Tuning an antibody against an Acidiplasma protein

The starting design is an antibody Fv, a pair of heavy-chain and light-chain variable domains, set against a helical face of a cyclodeaminase/cyclohydrolase domain-containing protein from Acidiplasma. Every structure and binding outcome here is a computer prediction, not a measurement.

Target sequence: MEIDEYINNLKSDSAAPGGGSASALTSIFSASLNSMASLLSLKKEKLRENYGKYNNIVLQSNKIIDDLKSLMNEDEKNFMDIMDALRISRNDKNRPNKINYAVKKSIITSWKIAIRSLINLENAVYLLYNGNKNLVTDDITSAYMAYSSINASLGNIAINLGIYKGSEYIFTEKLKIKLFYEESLRIFGMAESYEKDIFKAL

Starting design: VH: QVQLVESGGGVVQPGRSLRLSCAASGFLLFVSDNHWVRQAPGKGLEWVAVIEFEFDEKYYADSVKGRFTISRDNSKNTLYLQMNSLRAEDTAVYYCARQDLAFPDSDNALDIWGQGTMVTVSS VL: DIQMTQSPSTLSASVGDRVTITCRASQSISDYLAWYQQKPGKAPKLLIYKASTRQSGVPLRFSGSGSGTEFTLTISSLQPDDFATYYCQQGKSPPTFGQGTKVEIK

Backbone model:
């Protein structure tokens, strides 16, 4: 799909693509910047003690990009499946279970996006502190993109929990959201700390 | 730095119960599939149980089904194995192990292992 | 259950030798195969996953190949640190392991 076509569809009144798709794409950009920064760090002989880590980040980033492309499509399908389940006749005895199943699948897809975005954030922070210093702004950009995708994905999970019927599952998932949010905030704080030191040096 | 640390092993009589713990640090345990694998003295590796990321589904080896229960406490970031009706053949070093979902998401490779805890079942 | 059979059970080799360990599955497992190294008194360490992909930090002398039912782990130039027992593991169904191959340095 061409970028102009995606933008036109995203800004339109159509049901898809939407915010979940856009947040996955944002995380793809973060992984892409991490790969670029790692490849350019491999060109710096003085960083050669870290080359094993840079090569690993390139491999992880390529896999994450492929996964996120697939998850963009899954997110769109899961949204449509939830809408279809909500249209089932209220006389159908299986309606509540079909709604819950569709909602759980969407929550799982959003978690898969969040998990990969956390890896992108961790890798961006590593590269910021330990990588090629010519790429500091690219590493910071990557960290912001990853963190925004995490928060968008957690928001999608929280919205979908509002549809789900079952208090035990909702309680468990709310705890997972809180723990994941706190971890992502801690790691993102490292990027903010580095950025503040740059501004002080101005 | 990611780490798994098992505890709770010991010597117990046949028919008794024991609970193993596995504390995770450096990552959130619930974002992975979490396994128990055991190794009898002088023997190979035997898979025991998993709690999966997807739906928190639990699966067991036939040799332990109905006697062992895997569980996870997310607030403590800790994996458990409740072992009931213990038998002599359950004597082994028990490892907890992580299956990372983001990187090798199409297989069950175990990328992080604990150091193990010894369980001895004898009279 | 998918049974995994390793050969040989024990292998003696000298430093610098090329070492090959084979693993056979009782039915096709595609490329869902991992290799582990275990030293005495230590936990297993992941070497290879997805049949041929090296785990981060694993030396280049380790390589894996195969698909379907037949798989190989190769150590291109055996080093003293490679004295260990090696296990294959299928990941297509509930995990099962091969019985192990002990590599002894002579």
């Amino acid at each position: 799909m061409e970028i102009d076509e995606y933008i036109n569809n995203l800004k339109s009144d159509s049901a898809a693509p939407g915010g979940g798709s856009a947040s996955a794409l944002t995380s793809i950009f973060s992984a892409s910047l991490n790969s670029m920064a790692s490849l350019l760090s491999l060109k710096k002989e003085k960083l050669r003690e870290n080359y094993g880590k840079y090569n690993n980040i390139v491999l992880q980033s390529n896999k994450i990009i492929d996964d996120l492309k697939s998850l963009m499509n899954e997110d769109e399908k899961n949204f449509m499946d939830i809408m279809d389940a909500l249209r089932i006749s209220r006389n159908d005895k299986n309606r509540p279970n079909k709604i819950n199943y569709a909602v759980k699948k969407s929550i799982i897809t959003s978690w898969k996006i969040a998990i990969r975005s956390l890896i992108n954030l961790e890798n961006a922070v590593y590269l910021l502190y330990n990588g090629n210093k010519n790429l500091v702004t690219d590493d910071i950009t990557s960290a912001y993109m990853a963190y925004s995708s995490i928060n968008a994905s957690l928001g999608n999970i929280a919205i979908n929990l509002g549809i789900y019927k079952g208090s035990e599952y909702i309680f468990t998932e709310k705890l997972k959201i809180k723990l994941f949010y706190e971890e992502s905030l801690r790691i993102f704080g490292m990027a903010e700390s580095y950025e503040k030191d740059i501004f002080k040096a101005l | 730095q990611v780490q798994l640390v098992e505890s709770g092993g010991g010597v117990v009589q046949p028919g008794r119960s024991l609970r193993l713990s596995c504390a995770a640090s450096g990552f959130l345990l619930f974002v992975s599939d979490n396994h128990w694998v055991r190794q009898a003295p002088g023997k190979g590796l035997e898979w025991v149980a998993v709690i999966e990321f997807e739906f928190d589904e639990k699966y067991y080896a036939d040799s332990v089904k109905g006697r062992f229960t895997i569980s996870r406490d997310n607030s403590k970031n800790t994996l458990y194995l409740q072992m009931n009706s213990l038998r002599a053949e359950d004597t082994a070093v028990y490892y907890c192990a992580r299956q990372d979902l983001a990187f090798p998401d199409s297989d069950n490779a175990l990328d992080i292992w604990g150091q193990g805890t010894m369980v001895t079942v004898s009279s | 259950d998918i049974q995994m059979t390793q050969s040989p059970s024990t292998l003696s080799a000298s430093v610098g030798d090329r070492v090959t360990i084979t693993c056979r599955a009782s039915q096709s497992i595609s490329d869902y195969l991992a290799w582990y190294q275990q030293k005495p008194g230590k936990a297993p360490k992941l070497l290879i996953y997805k049949a041929s992909t090296r785990q981060s930090g694993v030396p280049l002398r380790f390589s894996g190949s195969g698909s379907g039912t037949e798989f190989t782990l190769t150590i291109s130039s055996l080093q003293p640190d490679d004295f260990a027992t090696y296990y294959c593991q299928q990941g297509k169904s509930p995990p099962t392991f091969g019985q192990g191959t002990k590599v002894e340095i002579k």

Residues are numbered sequentially along each chain, not by an antibody scheme. The heavy chain makes nearly all the contacts. In CDR-H1, L28, F30 and V31 cover a hydrophobic patch formed by the target's W111, I115, L179 and F180. In CDR-H2, F53, E54 and F55 lie along the target's helix from K104 to I115, while D56 pairs with target K176. CDR-H3 reaches across to the target's L59, Q60, K63, R116 and I119. Light-chain S56 rests on target N56.

Each step mutates the best design so far, called the reference, and is compared with it.

What happens when heavy-chain F30Q, E54M, L101W and F103Y are made together? F30 lies against the target's W111, K176, L179 and F180, and E54 touches target I108 and forms a salt bridge with K112. The backbone of L101 hydrogen-bonds to target R116, and F103 rests on the target's L59 and Q60. Predicted binding is greatly reduced, and the starting design remains the reference. The variant has no reliable pose from which to read contacts. Putting polar glutamine on a hydrophobic patch or bulky tryptophan into CDR-H3 could be costly, but no single mutation can be blamed.

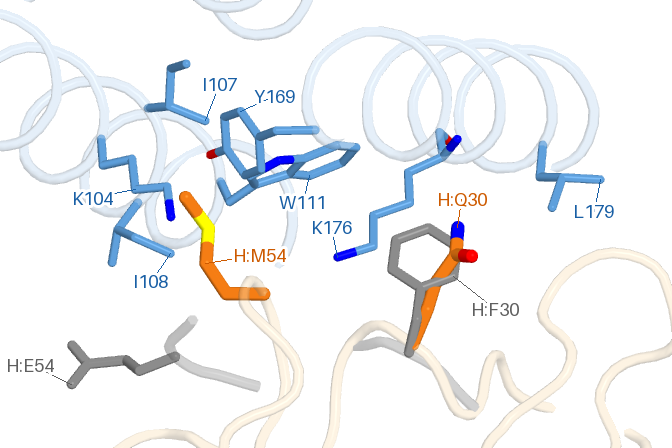
Heavy-chain E54M and F30Q, laid onto the earlier pose near target I108, W111, K176 and L179, with old side chains gray, new ones orange and target residues blue. In every panel, a dashed line is a polar contact in that particular model; the discussion ignores those that don't recur across predictions.

How does heavy-chain L101P fare alone? The leucine's contact in CDR-H3 is its backbone hydrogen bond to target R116. Predicted affinity is higher, and this variant becomes the reference. The proline only grazes the target's I115 and I119, while neighbouring heavy-chain A102 gains contact with target Q60 and heavy-chain F53 leaves target I108. Such light contact hardly explains the gain. Proline restricts the backbone, so it may hold the loop in a shape that suits this surface.

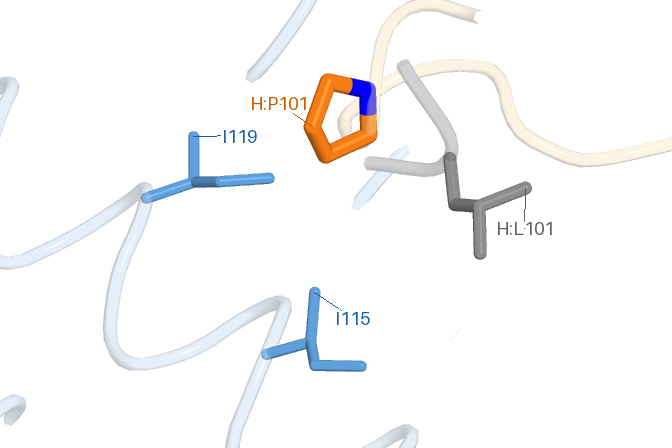
Heavy-chain L101P beside target I115 and I119, with the old binder laid onto the new pose.

What does heavy-chain F55N do, trading an aromatic ring for a small polar amide? In the reference, this CDR-H2 phenylalanine leans on the target's K104 and I108. Predicted binding is essentially unchanged, so F55 stays. Asparagine keeps the K104 contact but not the one with I108, and heavy-chain D105 loses its salt bridge to target K63. Neither lost contact seems to matter much here.

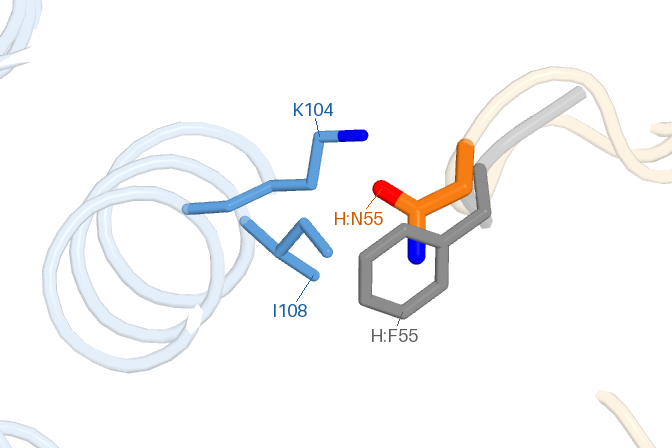
Heavy-chain F55N beside target K104 and I108.

What comes of lengthening a CDR-H3 side chain with heavy-chain A102L? The alanine touches target Q60. The mutation is predicted to stabilize the complex and is carried forward. Leucine keeps Q60 and also reaches the target's I64, R116 and I119. Elsewhere in the heavy chain, F53 regains target I108 and D105 pairs with target K112, while F30 lets go of target L179 and F103 of target Q60 and K63. Leucine probably fills a space between helices that a methyl group cannot, burying itself against the isoleucines and the aliphatic part of the arginine.

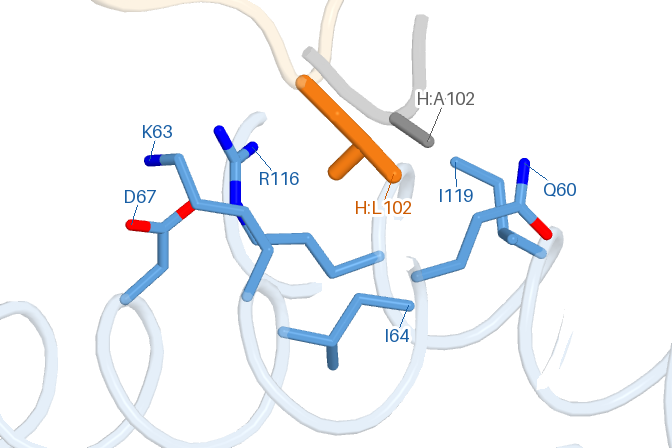
Heavy-chain A102L among target Q60, K63, I64, D67, R116 and I119.

And a larger side chain in CDR-H1, through heavy-chain L28F? The leucine sits against target F180. Computed binding stays about level, and the reference keeps L28. The ring spreads over the target's L179, F180 and E183, and heavy-chain F55 and F103 pick up target Y101 and K63, respectively. However, heavy-chain V31 leaves target F180, and the salt bridges from heavy-chain D56 and D105 to target K176 and K112 disappear. The gains and losses may simply cancel.

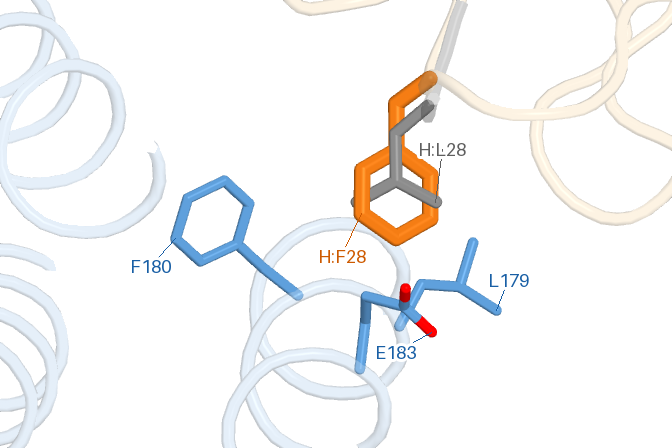
Heavy-chain L28F beside target L179, F180 and E183.

How does the interface take heavy-chain F55W? Here a larger ring replaces the phenylalanine lying on the target's K104 and I108. Predicted affinity hardly moves, and the mutation is set aside. Tryptophan keeps both contacts and adds target Y101. Since asparagine, phenylalanine and tryptophan all do about equally well, this position probably lies at a forgiving rim of the interface.

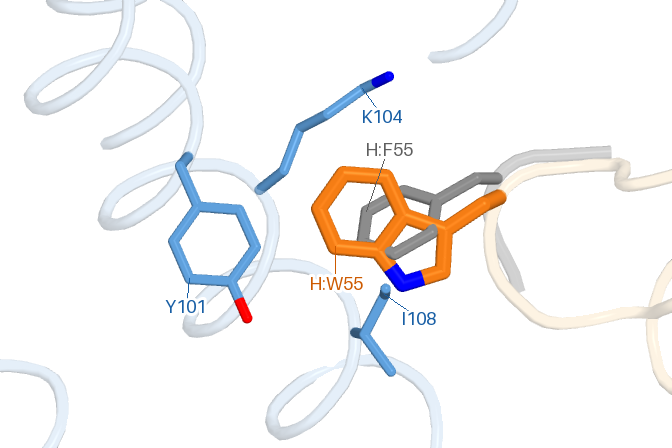
Heavy-chain F55W beside target Y101, K104 and I108.

What follows from combining heavy-chain V31T, S32A and S106G with light-chain D31N? Of the old residues, only V31 makes lasting contact, with the target's I115 and F180. The set is expected neither to help nor to hurt, so the reference stands. Threonine, similar in shape to valine, keeps both contacts, and the other new residues stay clear of the target. Heavy-chain L102 slips off target R116 and heavy-chain D105 loses target K112, at no evident net cost.

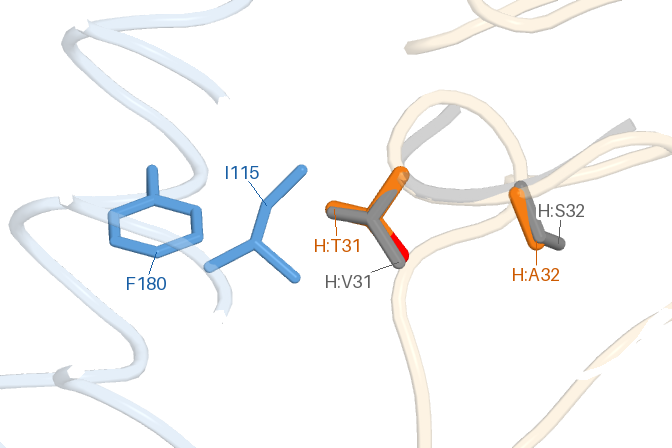
Heavy-chain V31T and S32A near target I115 and F180.

What if heavy-chain L28F and V31T are joined by light-chain S30N and S93G? L28 and V31 both touch target F180, V31 also meets target I115, and neither serine steadily engages the target. Predicted binding is about the same, and none of these mutations is kept. F28 again covers the target's L179, F180 and E183, T31 holds only I115, and the light-chain replacements remain out of contact. Among other shifts, heavy-chain D105 swaps target K112 for K63. Contacts appear to be redistributed without a better overall fit.

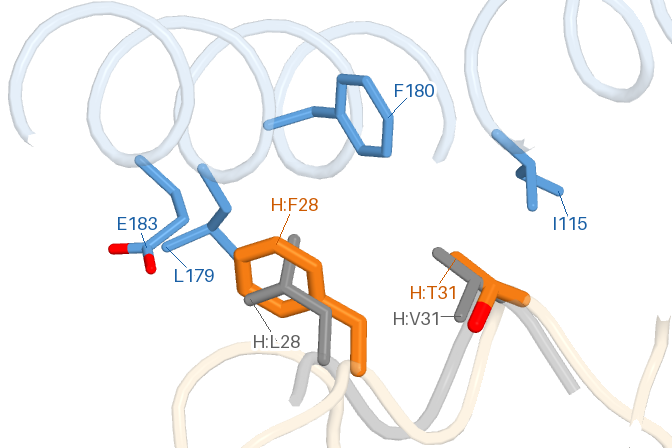
Heavy-chain L28F and V31T beside target I115, L179, F180 and E183.

Where do heavy-chain F55L, P101L and D105P lead, together with light-chain S56K? In the reference, F55 rests on the target's K104 and I108, and P101 touches target I115 with a backbone hydrogen bond to R116. D105 pairs with target K112, and S56 hydrogen-bonds to target N56. Computed binding goes down sharply, leaving the reference in place. L55 preserves its contacts, but L101 only brushes the target's I115 and R116, P105 makes no lasting contact, and heavy-chain L102 loses target I64. Light-chain K56 sits near the like charge of target K53. Undoing the earlier proline, removing a salt bridge and adding repulsion are all plausible costs, which this step cannot separate.

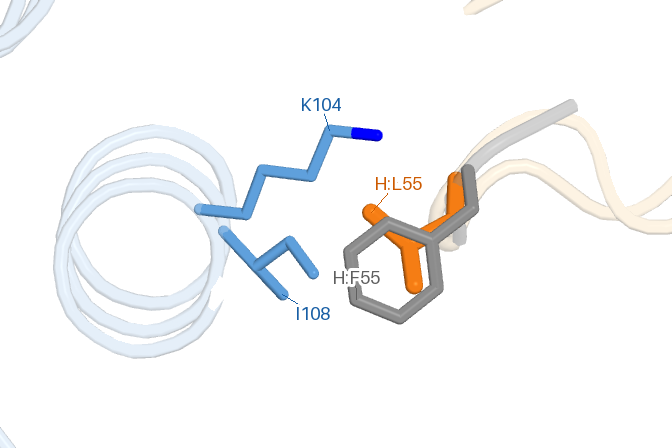
Heavy-chain F55L beside target K104 and I108.

What about heavy-chain V31T, E54M and P104L with light-chain D31N? V31 touches the target's I115 and F180, E54 lies on target I108 and pairs with K112, and P104 and D31 have no stable contact. Predicted binding is improved, and all four mutations enter the reference. T31 keeps valine's contacts, M54 lies across the target's I108, W111 and K112, and L104 and N31 stay off the target. Heavy-chain F53 leaves target I108 and K112 and gains a backbone hydrogen bond to K176. Heavy-chain F55 reaches target I107, and heavy-chain F30 trades target W111 for L179.

Methionine may suit this largely nonpolar stretch better than glutamate, and V31T and D31N were earlier part of a neutral set. Still, P104L could reshape CDR-H3 without touching the target, and E54M also appeared in the first step's steep drop, so the credit belongs to the combination.

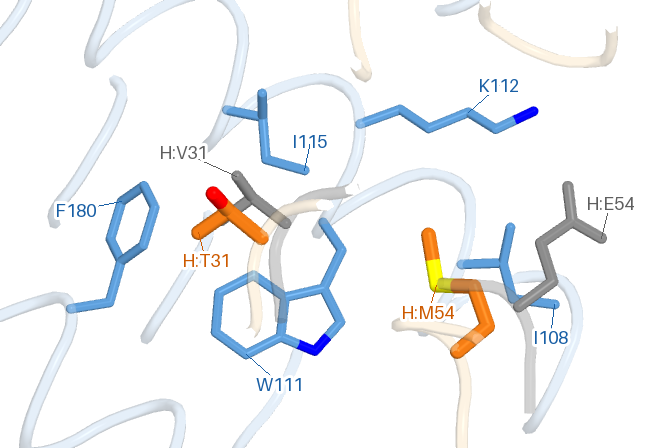
Heavy-chain E54M and V31T beside target I108, W111, K112, I115 and F180.

What is the effect of removing a CDR-H2 side chain with heavy-chain D56G? The aspartate forms a salt bridge with target K176 but also sits near negatively charged target E173. Predicted affinity is far lower, so D56 is retained. No dependable pose emerges for the variant. The lost salt bridge may outweigh any relief from repulsion, particularly with heavy-chain R72 also close to that lysine. Yet the bridge vanished with L28F at no net cost, so glycine's loosening of the loop may matter too.

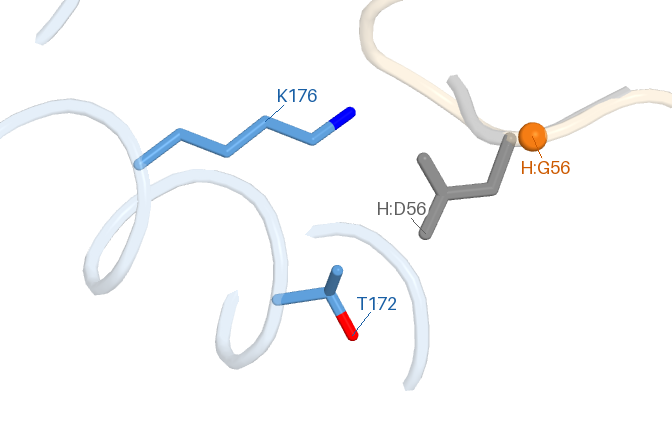
Heavy-chain D56G, laid onto the earlier pose near target T172 and K176.

How does an aromatic residue do in CDR-H3, with heavy-chain P101Y? The proline rests against target I115. This mutation is predicted to destabilize the complex severely, and the reference is unchanged. Tyrosine finds no consistent contact, and although heavy-chain L102 gains a backbone hydrogen bond to target R116, it loses its packing against the target's Q60, K63 and R116. Proline has now outdone both leucine and tyrosine in single mutations, which suggests that it sets the loop's shape and helps seat its neighbour.

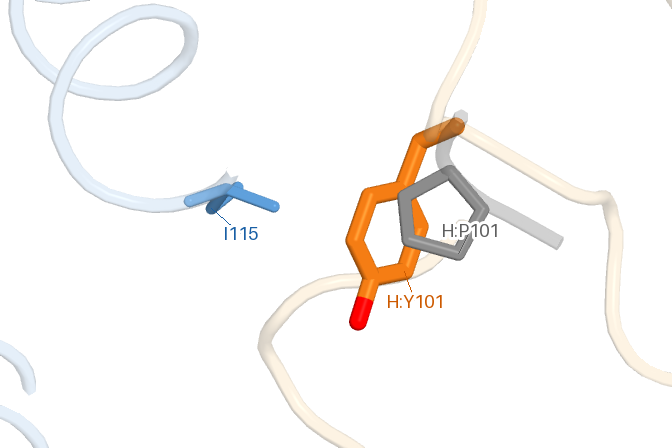
Heavy-chain P101Y near target I115.

What does a ring do in CDR-H2, with heavy-chain M54Y? The methionine spans the target's I108, W111 and K112. Computed binding is much as before, and M54 stays. Tyrosine touches the same residues, so its ring and hydroxyl apparently add little.

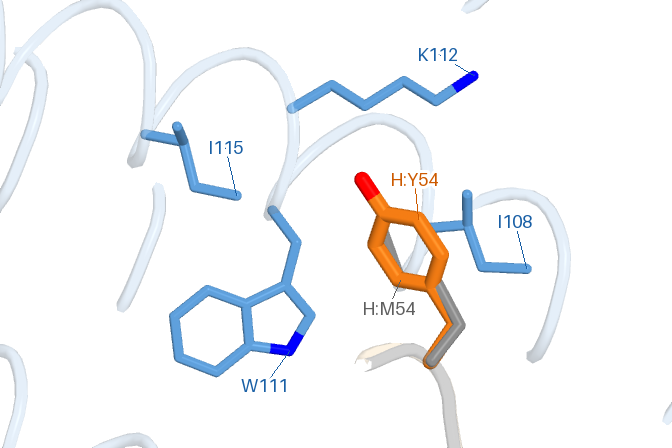
Heavy-chain M54Y beside target I108, W111, K112 and I115.

And heavy-chain M54F, which puts a ring with no hydroxyl in place of that methionine on the target's I108, W111 and K112? Predicted affinity is again about equal, and the reference holds. Phenylalanine reproduces the same contacts. This site seems to accept several large, mostly nonpolar side chains.

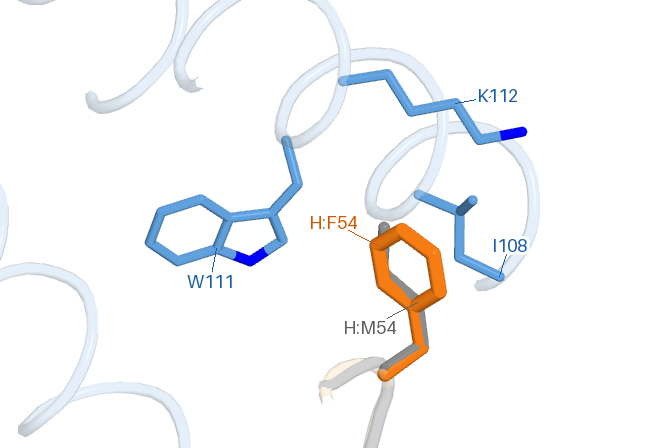
Heavy-chain M54F beside target I108, W111 and K112.

The best design overall carries heavy-chain V31T, E54M, L101P, A102L and P104L, plus light-chain D31N. Its predicted binding is much stronger than that of the start, and its interface is modelled with confidence.

Final design: VH: QVQLVESGGGVVQPGRSLRLSCAASGFLLFTSDNHWVRQAPGKGLEWVAVIEFMFDEKYYADSVKGRFTISRDNSKNTLYLQMNSLRAEDTAVYYCARQDPLFLDSDNALDIWGQGTMVTVSS VL: DIQMTQSPSTLSASVGDRVTITCRASQSISNYLAWYQQKPGKAPKLLIYKASTRQSGVPLRFSGSGSGTEFTLTISSLQPDDFATYYCQQGKSPPTFGQGTKVEIK

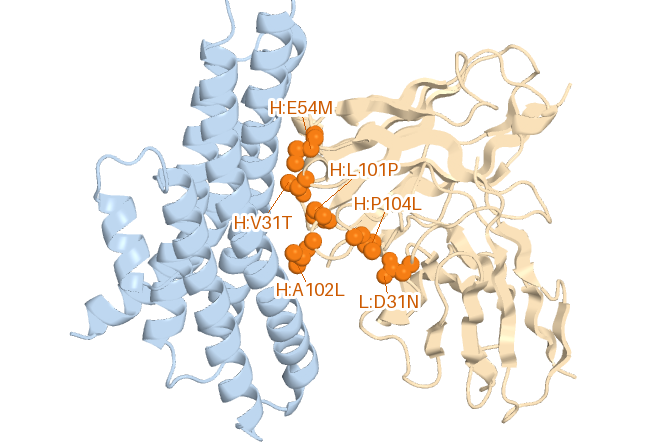
The whole final complex, with the target pale blue, the binder pale orange and side chains that differ from the start shown as orange spheres.

For this target, the predictions favor a heavy chain that lays nonpolar side chains along the helices. The clearest preferences are proline at heavy-chain 101 and leucine at 102, the latter reaching the target's Q60, I64, R116 and I119. Heavy-chain 54 can be methionine, tyrosine or phenylalanine over the target's I108, W111 and K112. Heavy-chain F30, F53 and F103 cover the target's F180, W111 and L59, respectively, though none is tested alone. Among charged residues, the predictions favor keeping heavy-chain D56 opposite target K176 and, less certainly, heavy-chain D105 near target K112 and R116.

Heavy-chain 28 takes leucine or phenylalanine, 31 takes valine or threonine, and 55 tolerates both small and large side chains, with no predicted reward for extra bulk. The mutations to avoid are glycine at heavy-chain 56 and tyrosine or leucine in place of heavy-chain P101. A polar residue at heavy-chain 30, proline at heavy-chain 105 and a positive charge at light-chain 56 also deserve caution, although each appears only within a group of mutations predicted to hurt.